Designing a nanobody against the Arp2/3 complex 41 kDa subunit

The surface covered by this nanobody was a stretch of beta strands on the Arp2/3 complex 41 kDa subunit, with exposed nonpolar side chains in the middle and polar and acidic loops around the edge. A structure prediction model generated all the structures and binding outcomes described here, and none was measured.

Target sequence: MSAPKSFHLCDNIGCHCWNVDATKIAYSPCSKEIIVASFDGNKFTTEAKLNEHDARVTGIDWAAQSNRIVSCSEDRNAYVWTQNENGEWVPVLVLLRIDFAATDIKWSPNESKFACASGNKLVAVCRFNEESNWWASDHS

Starting nanobody sequence: EVQLVESGGGLVQAGGSLGLSCSASGLKSRKYPMGWYRQAPGKQREFVARILYNGKTKYADTVKGRFTISRDNAKNTVYLQMNSLKPEDTAVYYCSSHDPLGTTYWGQGTLVTVSS

A model of the two together, with the target as the first chain:
């Protein structure tokens, strides 16, 4: 049984996720910043900083097949991030319409939707709405 | 069919100003992020600025304080005001838009030449 390897990324990690082949990690150092870093098995190298949230990021998830990142924050918003041809992550704002800070976010297994938990015990479920051509929450 | 059409390019002396605009048609939503990229001869296309539907902006470090991006959501038009131009700003400027599934749309570009 081999001992686990440890790496120091920052002083405080609030949330994180891996991409599909574990070659990259997205994490937040308990701030409004998301850092995307590559991992070669020995060290992490920062590749991008995703600076769009207005408050602390509380959840990040990385869709394995579609290569989309979703993030949520105490600012009560979510962003869906996709890469363009230049390799840059471009955010799309998703209005969660929640009254409390978001606390976690996860893609569904087939990546057709994501769920975002909030501080008032509600879960906002968002899916891509083809009529509006936008990520929208499913509220009745 | 998405079409992005840039205008406003031209020749300007260093220290001058130039305004670019980009009219978008065929977008399935007014909420798509819009932005500007540029490509100098022999170099890779690089990010200049983007603006979200809610007005939030981002700029490349090389243009901060000199360039201002704005948008008119009713007209699906994005603008780039370029002040204090330098010869290094000489490039073809491309308008871009990005849908929420990850597709990027590009205009044909408009040439900006800054003479010393």
């Amino acid at each position: 049984m081999s001992a686990p390897k440890s790496f120091h990324l920052c002083d405080n990690i609030g949330c994180h996720c891996w991409n599909v082949d574990a070659t990259k990690i997205a994490y937040s150092p308990c701030s409004k910043e998301i850092i995307v870093a590559s991992f070669d098995g020995n060290k992490f190298t920062t590749e991008a900083k995703l600076n769009e949230h207005d408050a602390r990021v509380t959840g990040i998830d990385w869709a394995a097949q579609s290569n989309r990142i979703v993030s949520c924050s105490e600012d009560r918003n979510a962003y869906v991030w996709t890469q363009n041809e230049n390799g840059e992550w471009v955010p799309v704002l998703v209005l969660l319409r929640i009254d409390f800070a978001a606390t976690d976010i996860k893609w569904s297994p087939n990546e057709s939707k994501f769920a975002c938990a909030s501080g008032n015990k509600l879960v906002a479920v968002c899916r891509f709405n083809e009529e509006s051509n936008w990520w929208a929450s499913d509220h009745s | 069919e998405v079409q992005l059409v840039e205008s406003g390019g031209g020749l300007v002396q260093a220290g001058g100003s130039l305004g670019l605009s980009c009219s978008a048609s065929g977008l399935k939503s007014r909420k798509y992020p819009m932005g500007w990229y540029r490509q100098a001869p022999g170099k890779q296309r690089e990010f200049v600025a983007r603006i979200l539907y809610n007005g939030k902006t981002k700029y490349a470090d090389t243009v901060k304080g000199r360039f201002t991006i704005s948008r008119d959501n009713a007209k699906n038009t994005v603008y780039l005001q370029m002040n204090s131009l330098k010869p290094e700003d000489t490039a073809v400027y491309y308008c871009s838009s990005h849908d929420p599934l990850g597709t990027t749309y590009w205009g044909q570009g408009t040439l900006v030449t800054v003479s010393s």

Residues are numbered sequentially along each chain, without an antibody numbering scheme. At the start, the binder's CDR1 loop lay against target N133 and W134, CDR2 faced E52, D54, P91 and L93, and CDR3 reached R68, T82, F128 and W135. Each trial made swaps in the binder and was compared with the parent, the best design up to that point.

Trial 1. The first swaps were K31F and P33L in CDR1 and H98E in CDR3. K31 had rested on target W134 and P33 on target V90 and V92, while H98 hydrogen-bonded to target T82. Predicted binding was greatly reduced, and the parent stayed. The variant had no reliable pose. A carboxylate near the target's valines may have been costly, but the added CDR1 bulk could equally have been responsible.

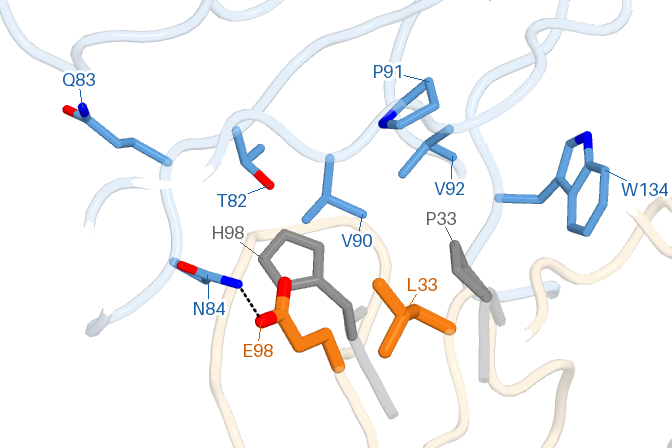
H98E and P33L near target T82, V90 and V92, with old side chains gray, new ones orange and target residues blue. Here and below, any dashes link polar atoms that lie close in one sampled model; the description keeps to bonds found in a majority of the models.

Trial 2. R50F and L52K altered CDR2, where R50 formed a salt bridge with target E52, and both old residues leaned on target P91. The variant came out far behind in the prediction and was dropped. The model could not place it with confidence. Phenylalanine cannot form a salt bridge, and the neighboring lysine apparently offered no substitute.

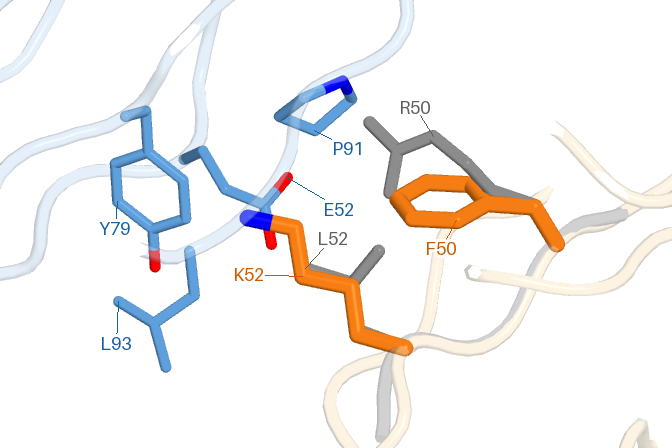
L52K and R50F, laid onto the parent's pose, beside target E52, Y79, P91 and L93.

Trial 3. S29T in CDR1 was paired with D99V in CDR3. S29 only grazed target S132 to W134, and D99 grazed target T82 and V92. The result was a large predicted loss, so neither was kept. No dependable pose emerged, and such faint original contacts do not explain why.

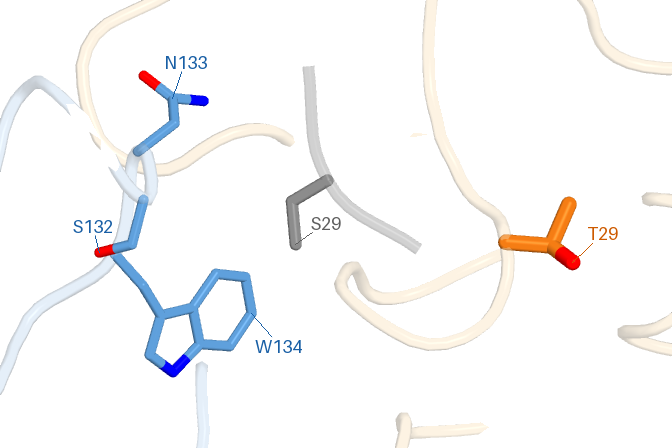
S29T, laid onto the parent's pose, near target S132, N133 and W134.

Trial 4. L101M and G102N changed CDR3. L101 lay against target R68, F128 and W135, with its backbone hydrogen-bonded to R68; G102 brushed target T82 and Q83. Predicted affinity fell, and the parent was retained. N102 gained a bond to the target's Q83 backbone, but M101 lost both the R68 bond and the W135 contact, suggesting that the loop sat less snugly.

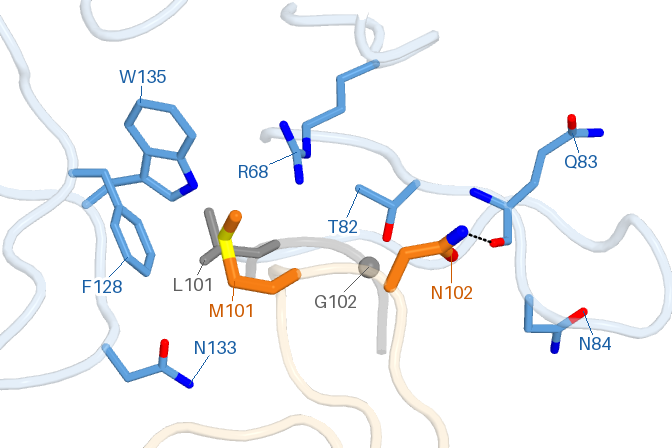
L101M and G102N among target R68, Q83, F128 and W135.

Trial 5. R50Y and L52P replaced the CDR2 pair that touched target E52 and P91. This variant was predicted to bind much more weakly and was discarded. Its placement was uncertain. The salt bridge was again removed, and proline, which lacks a backbone NH, may also have distorted CDR2.

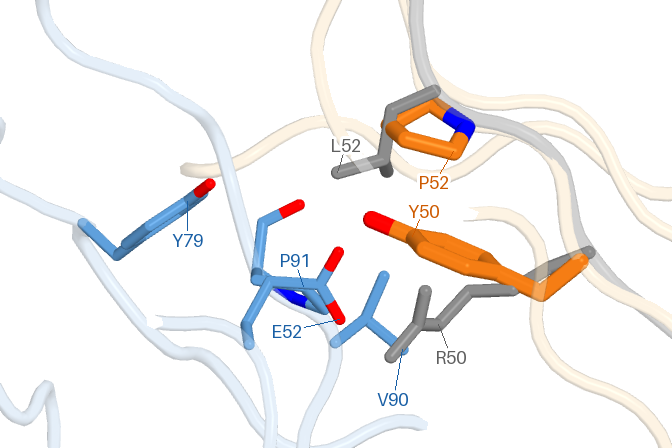
R50Y and L52P, laid onto the parent's pose, near target E52, Y79 and P91.

Trial 6. K31V and P33F in CDR1 accompanied K56N in CDR2. The old CDR1 residues touched target W134, V90 and V92, and K56 paired with target D54. The variant came out behind in the prediction, leaving the parent in place. V31 made no lasting contact, F33 held only target V90, and N56 bonded to target E52 but gave up the salt bridge. Any of these losses could have contributed.

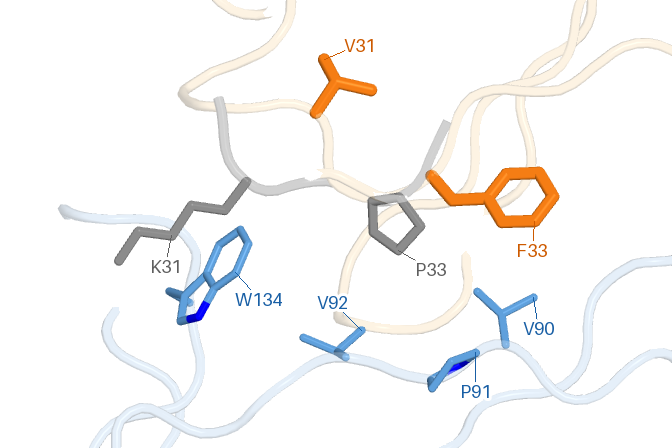
P33F and K31V beside target V90, V92 and W134.

Trial 7. P33E replaced the proline on target V90 and V92, and L52Q replaced the leucine against target E52 and P91. Predicted binding was improved, and this design became the parent. Q52 hydrogen-bonded to target E52 and the backbone of P91 and L93, while also touching Y79, V92 and L93. An amide can both donate and accept hydrogen bonds, which probably suited this partly polar site. E33 kept only target V90, though its effect was not tested separately.

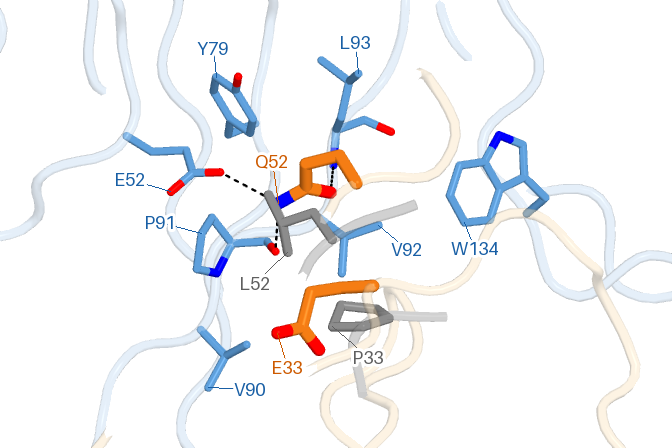
L52Q and P33E with target E52, Y79, V90, P91 and L93.

Trial 8. K58N in CDR2 joined H98V and P100G in CDR3. K58 had touched target E52, H98 bonded to target T82, and P100 lay on target V92, W134 and W135. Predicted affinity rose, and all three swaps were carried forward. N58 hydrogen-bonded to target E52 and the N51 backbone, and V98 settled on target V90 and V92. G100 bonded to target W135 and paired backbone to backbone with target N133. Glycine supplies the NH and flexibility that proline lacks, a plausible contribution to this shared gain.

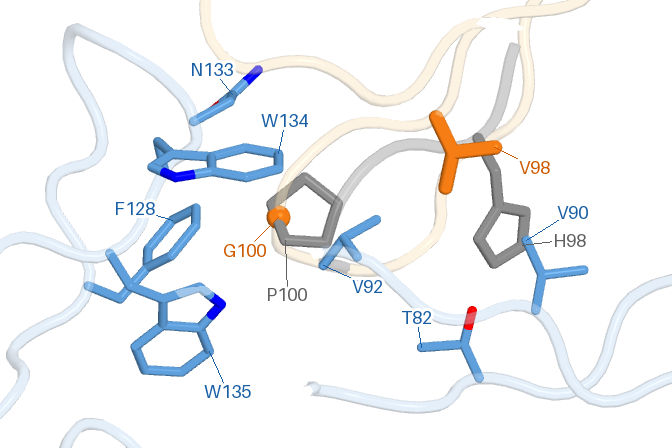
P100G and H98V near target V90, V92, N133 and W135.

Trial 9. E33I in CDR1 came with Y105L in CDR3. By now E33 only skimmed target V90 to V92 and W134, and Y105 skimmed target N133. A predicted loss followed, and both swaps were rejected. I33 reached target V92 and L105 made no stable contact, while binder Q52 lost its bond to target E52 and its contact with Y79. The new nonpolar contact may have come at the expense of CDR2's fit.

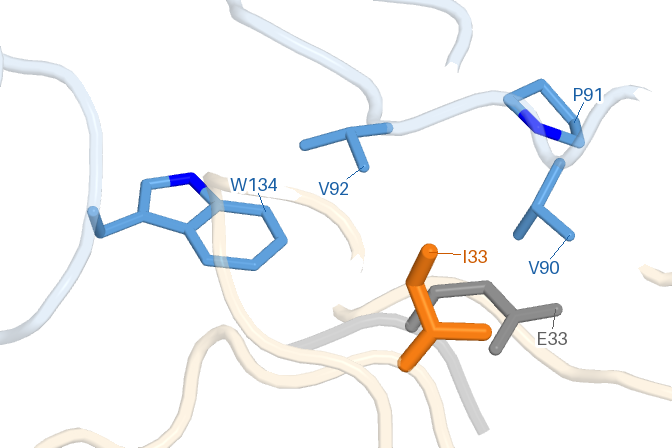
E33I facing target V90, P91, V92 and W134.

Trial 10. E33G removed that lightly touching side chain, and Q52Y replaced the glutamine bonded to target E52 and the P91 and L93 backbone. The variant was predicted to bind more tightly and became the parent. Y52 gave up the backbone bonds but still hydrogen-bonded to target E52 and lay against Y79 and L93. Binder K56 gained a bond to target Y79, and the binder's L101 backbone gained one to target T82. Tyrosine's ring and hydroxyl seemed to suit the mixed surface, and G33, hardly in contact, may have made room.

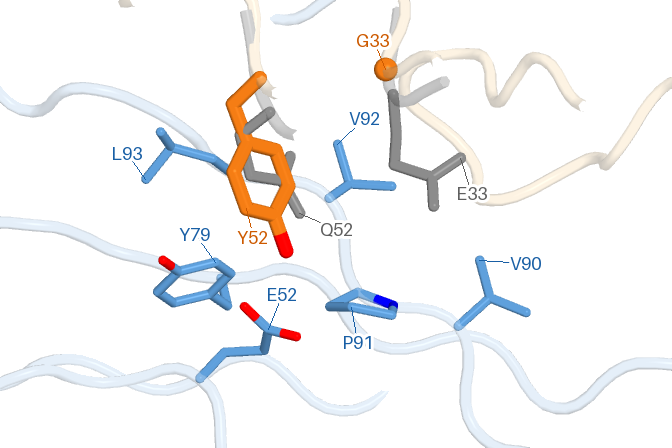
Q52Y and E33G with target E52, Y79, V92 and L93.

Trial 11. K28R and G33P in CDR1 were combined with Y52H. K28 touched target S132, G33 grazed target W134, and Y52 engaged target E52, Y79 and L93. Predicted binding was essentially unchanged, so the parent stood. H52 retained those partners, R28 bonded to the target's E130 backbone, and P33 met target V92 and W134. The bonds to target Y79 and T82 disappeared, perhaps offsetting these additions.

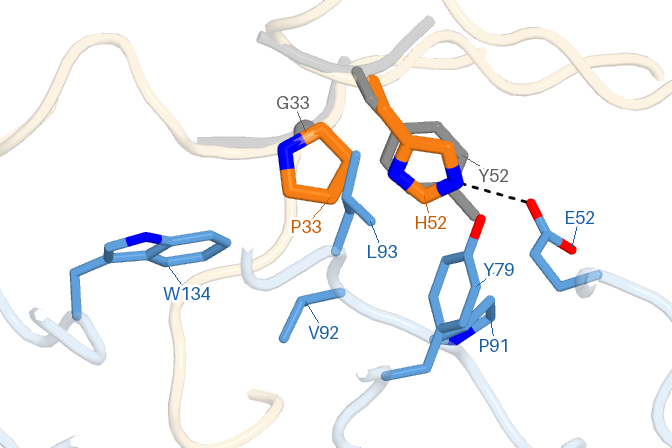
Y52H and G33P near target E52, Y79, V92 and W134.

Trial 12. Y52R replaced the ring against target E52, Y79 and L93. L101I replaced the leucine that touched target R68 and F128 and bonded through its backbone to R68 and T82. Predicted binding was reduced, and neither swap survived. R52 made a salt bridge with target E52 but left Y79, and binder N58 lost its hold on that glutamate. I101 lost the R68 bond. The extra charge pair apparently did not repay these losses.

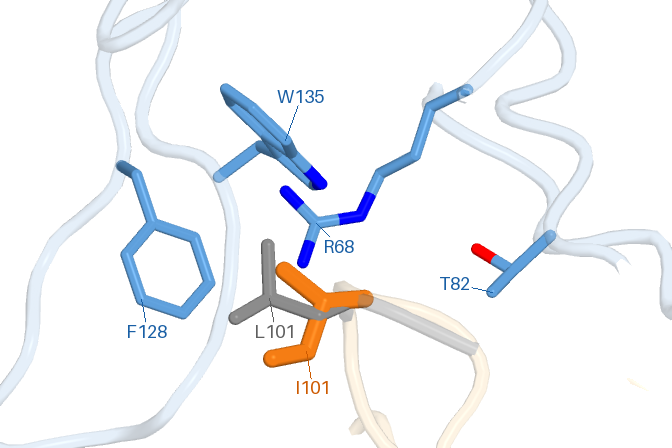
L101I among target R68, T82, F128 and W135.

Trial 13. R50K and N54L changed CDR2, where R50 paired with target E52 and touched P91, and N54 touched target L95. The prediction put this variant behind the parent, which was kept. L54 still met target L95, and K50 preserved the salt bridge but lost target P91. Charge alone may therefore be insufficient at position 50, although N54L could share the blame.

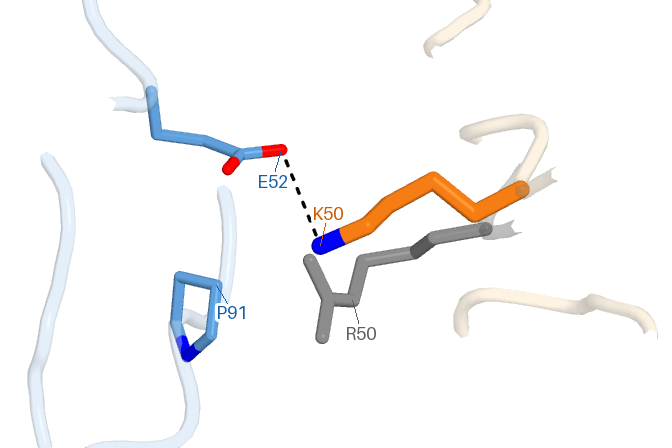
R50K beside target E52 and P91.

Trial 14. S29F, K56R and L101D spanned all three CDRs. S29 touched target S132, K56 bonded to target E52, D54 and Y79, and L101 rested on target R68 and F128. Predicted affinity fell sharply, and the swaps were dropped. R56 reproduced the lysine's bonds, whereas F29 had no consistent contact. D101 touched only target F128, losing both backbone bonds and forming no salt bridge with R68. A charge against that aromatic ring was a likely liability.

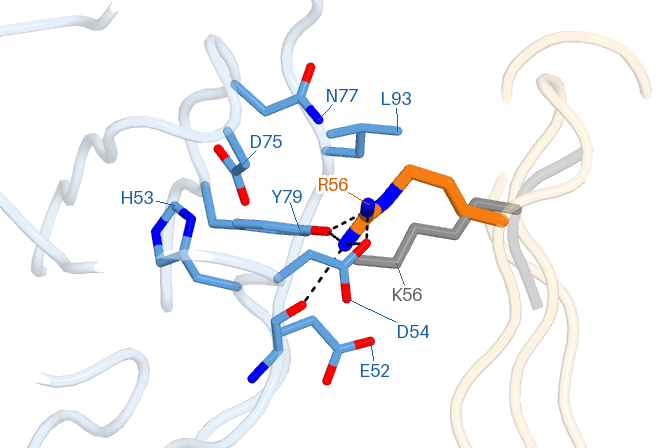
K56R near target E52, D54 and Y79.

Trial 15. Y52L, L101P and G102L replaced the tyrosine bonded to target E52, the leucine bonded to target R68 and T82, and a glycine grazing target T82, V90 and V92. The predicted loss was large, and the parent remained. No trustworthy pose was found. L52 lacks a hydrogen-bonding side chain, while proline and added bulk may have reshaped CDR3.

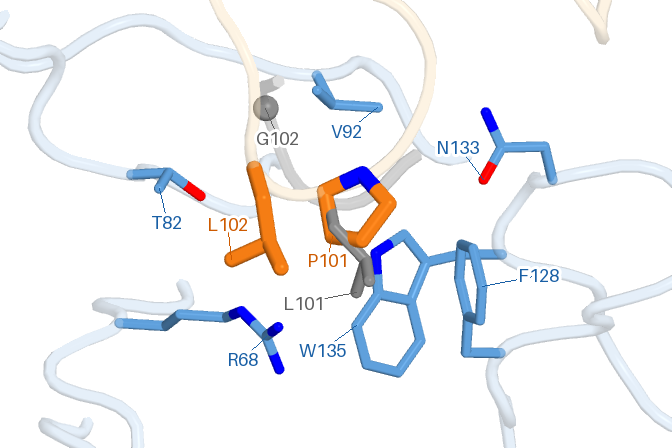
L101P and G102L, shown with target R68, T82, V92 and F128.

The best design overall came from trial 10 and carried P33G, L52Y, K58N, H98V and P100G relative to the start. It came out far ahead of the starting nanobody in the prediction, with a confidently modelled interface.

Final nanobody sequence: EVQLVESGGGLVQAGGSLGLSCSASGLKSRKYGMGWYRQAPGKQREFVARIYYNGKTNYADTVKGRFTISRDNAKNTVYLQMNSLKPEDTAVYYCSSVDGLGTTYWGQGTLVTVSS

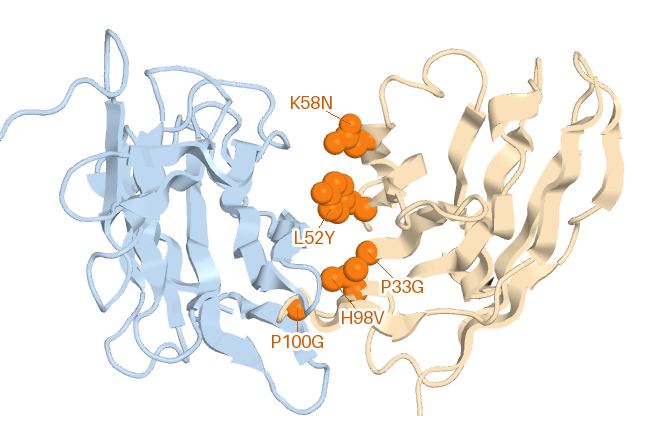
The final complex, with the target pale blue, the binder pale orange and side chains that differ from the start as orange spheres.

Because swaps always came in groups, the preferences at single positions are inferences. In CDR2, the predictions favor surrounding target E52 with polar partners: binder R50 for a salt bridge, N58 for a hydrogen bond, and K56 reaching on to target D54. Binder position 52 favors an uncharged hydrogen-bonding side chain that also covers target Y79 and L93. Tyrosine served best, with glutamine and histidine as plausible alternatives.

In CDR3, the predictions favor valine at 98 against target V90, glycine at 100 for backbone bonds to target N133 and W135, and leucine at 101 against target R68 and F128. In CDR1, they favor keeping K31 and Y32 on target W134, with little bulk at 33. They argue against large hydrophobic residues at 33, positive charge at 52, and replacing R50, L101 or G102, even with a close chemical relative.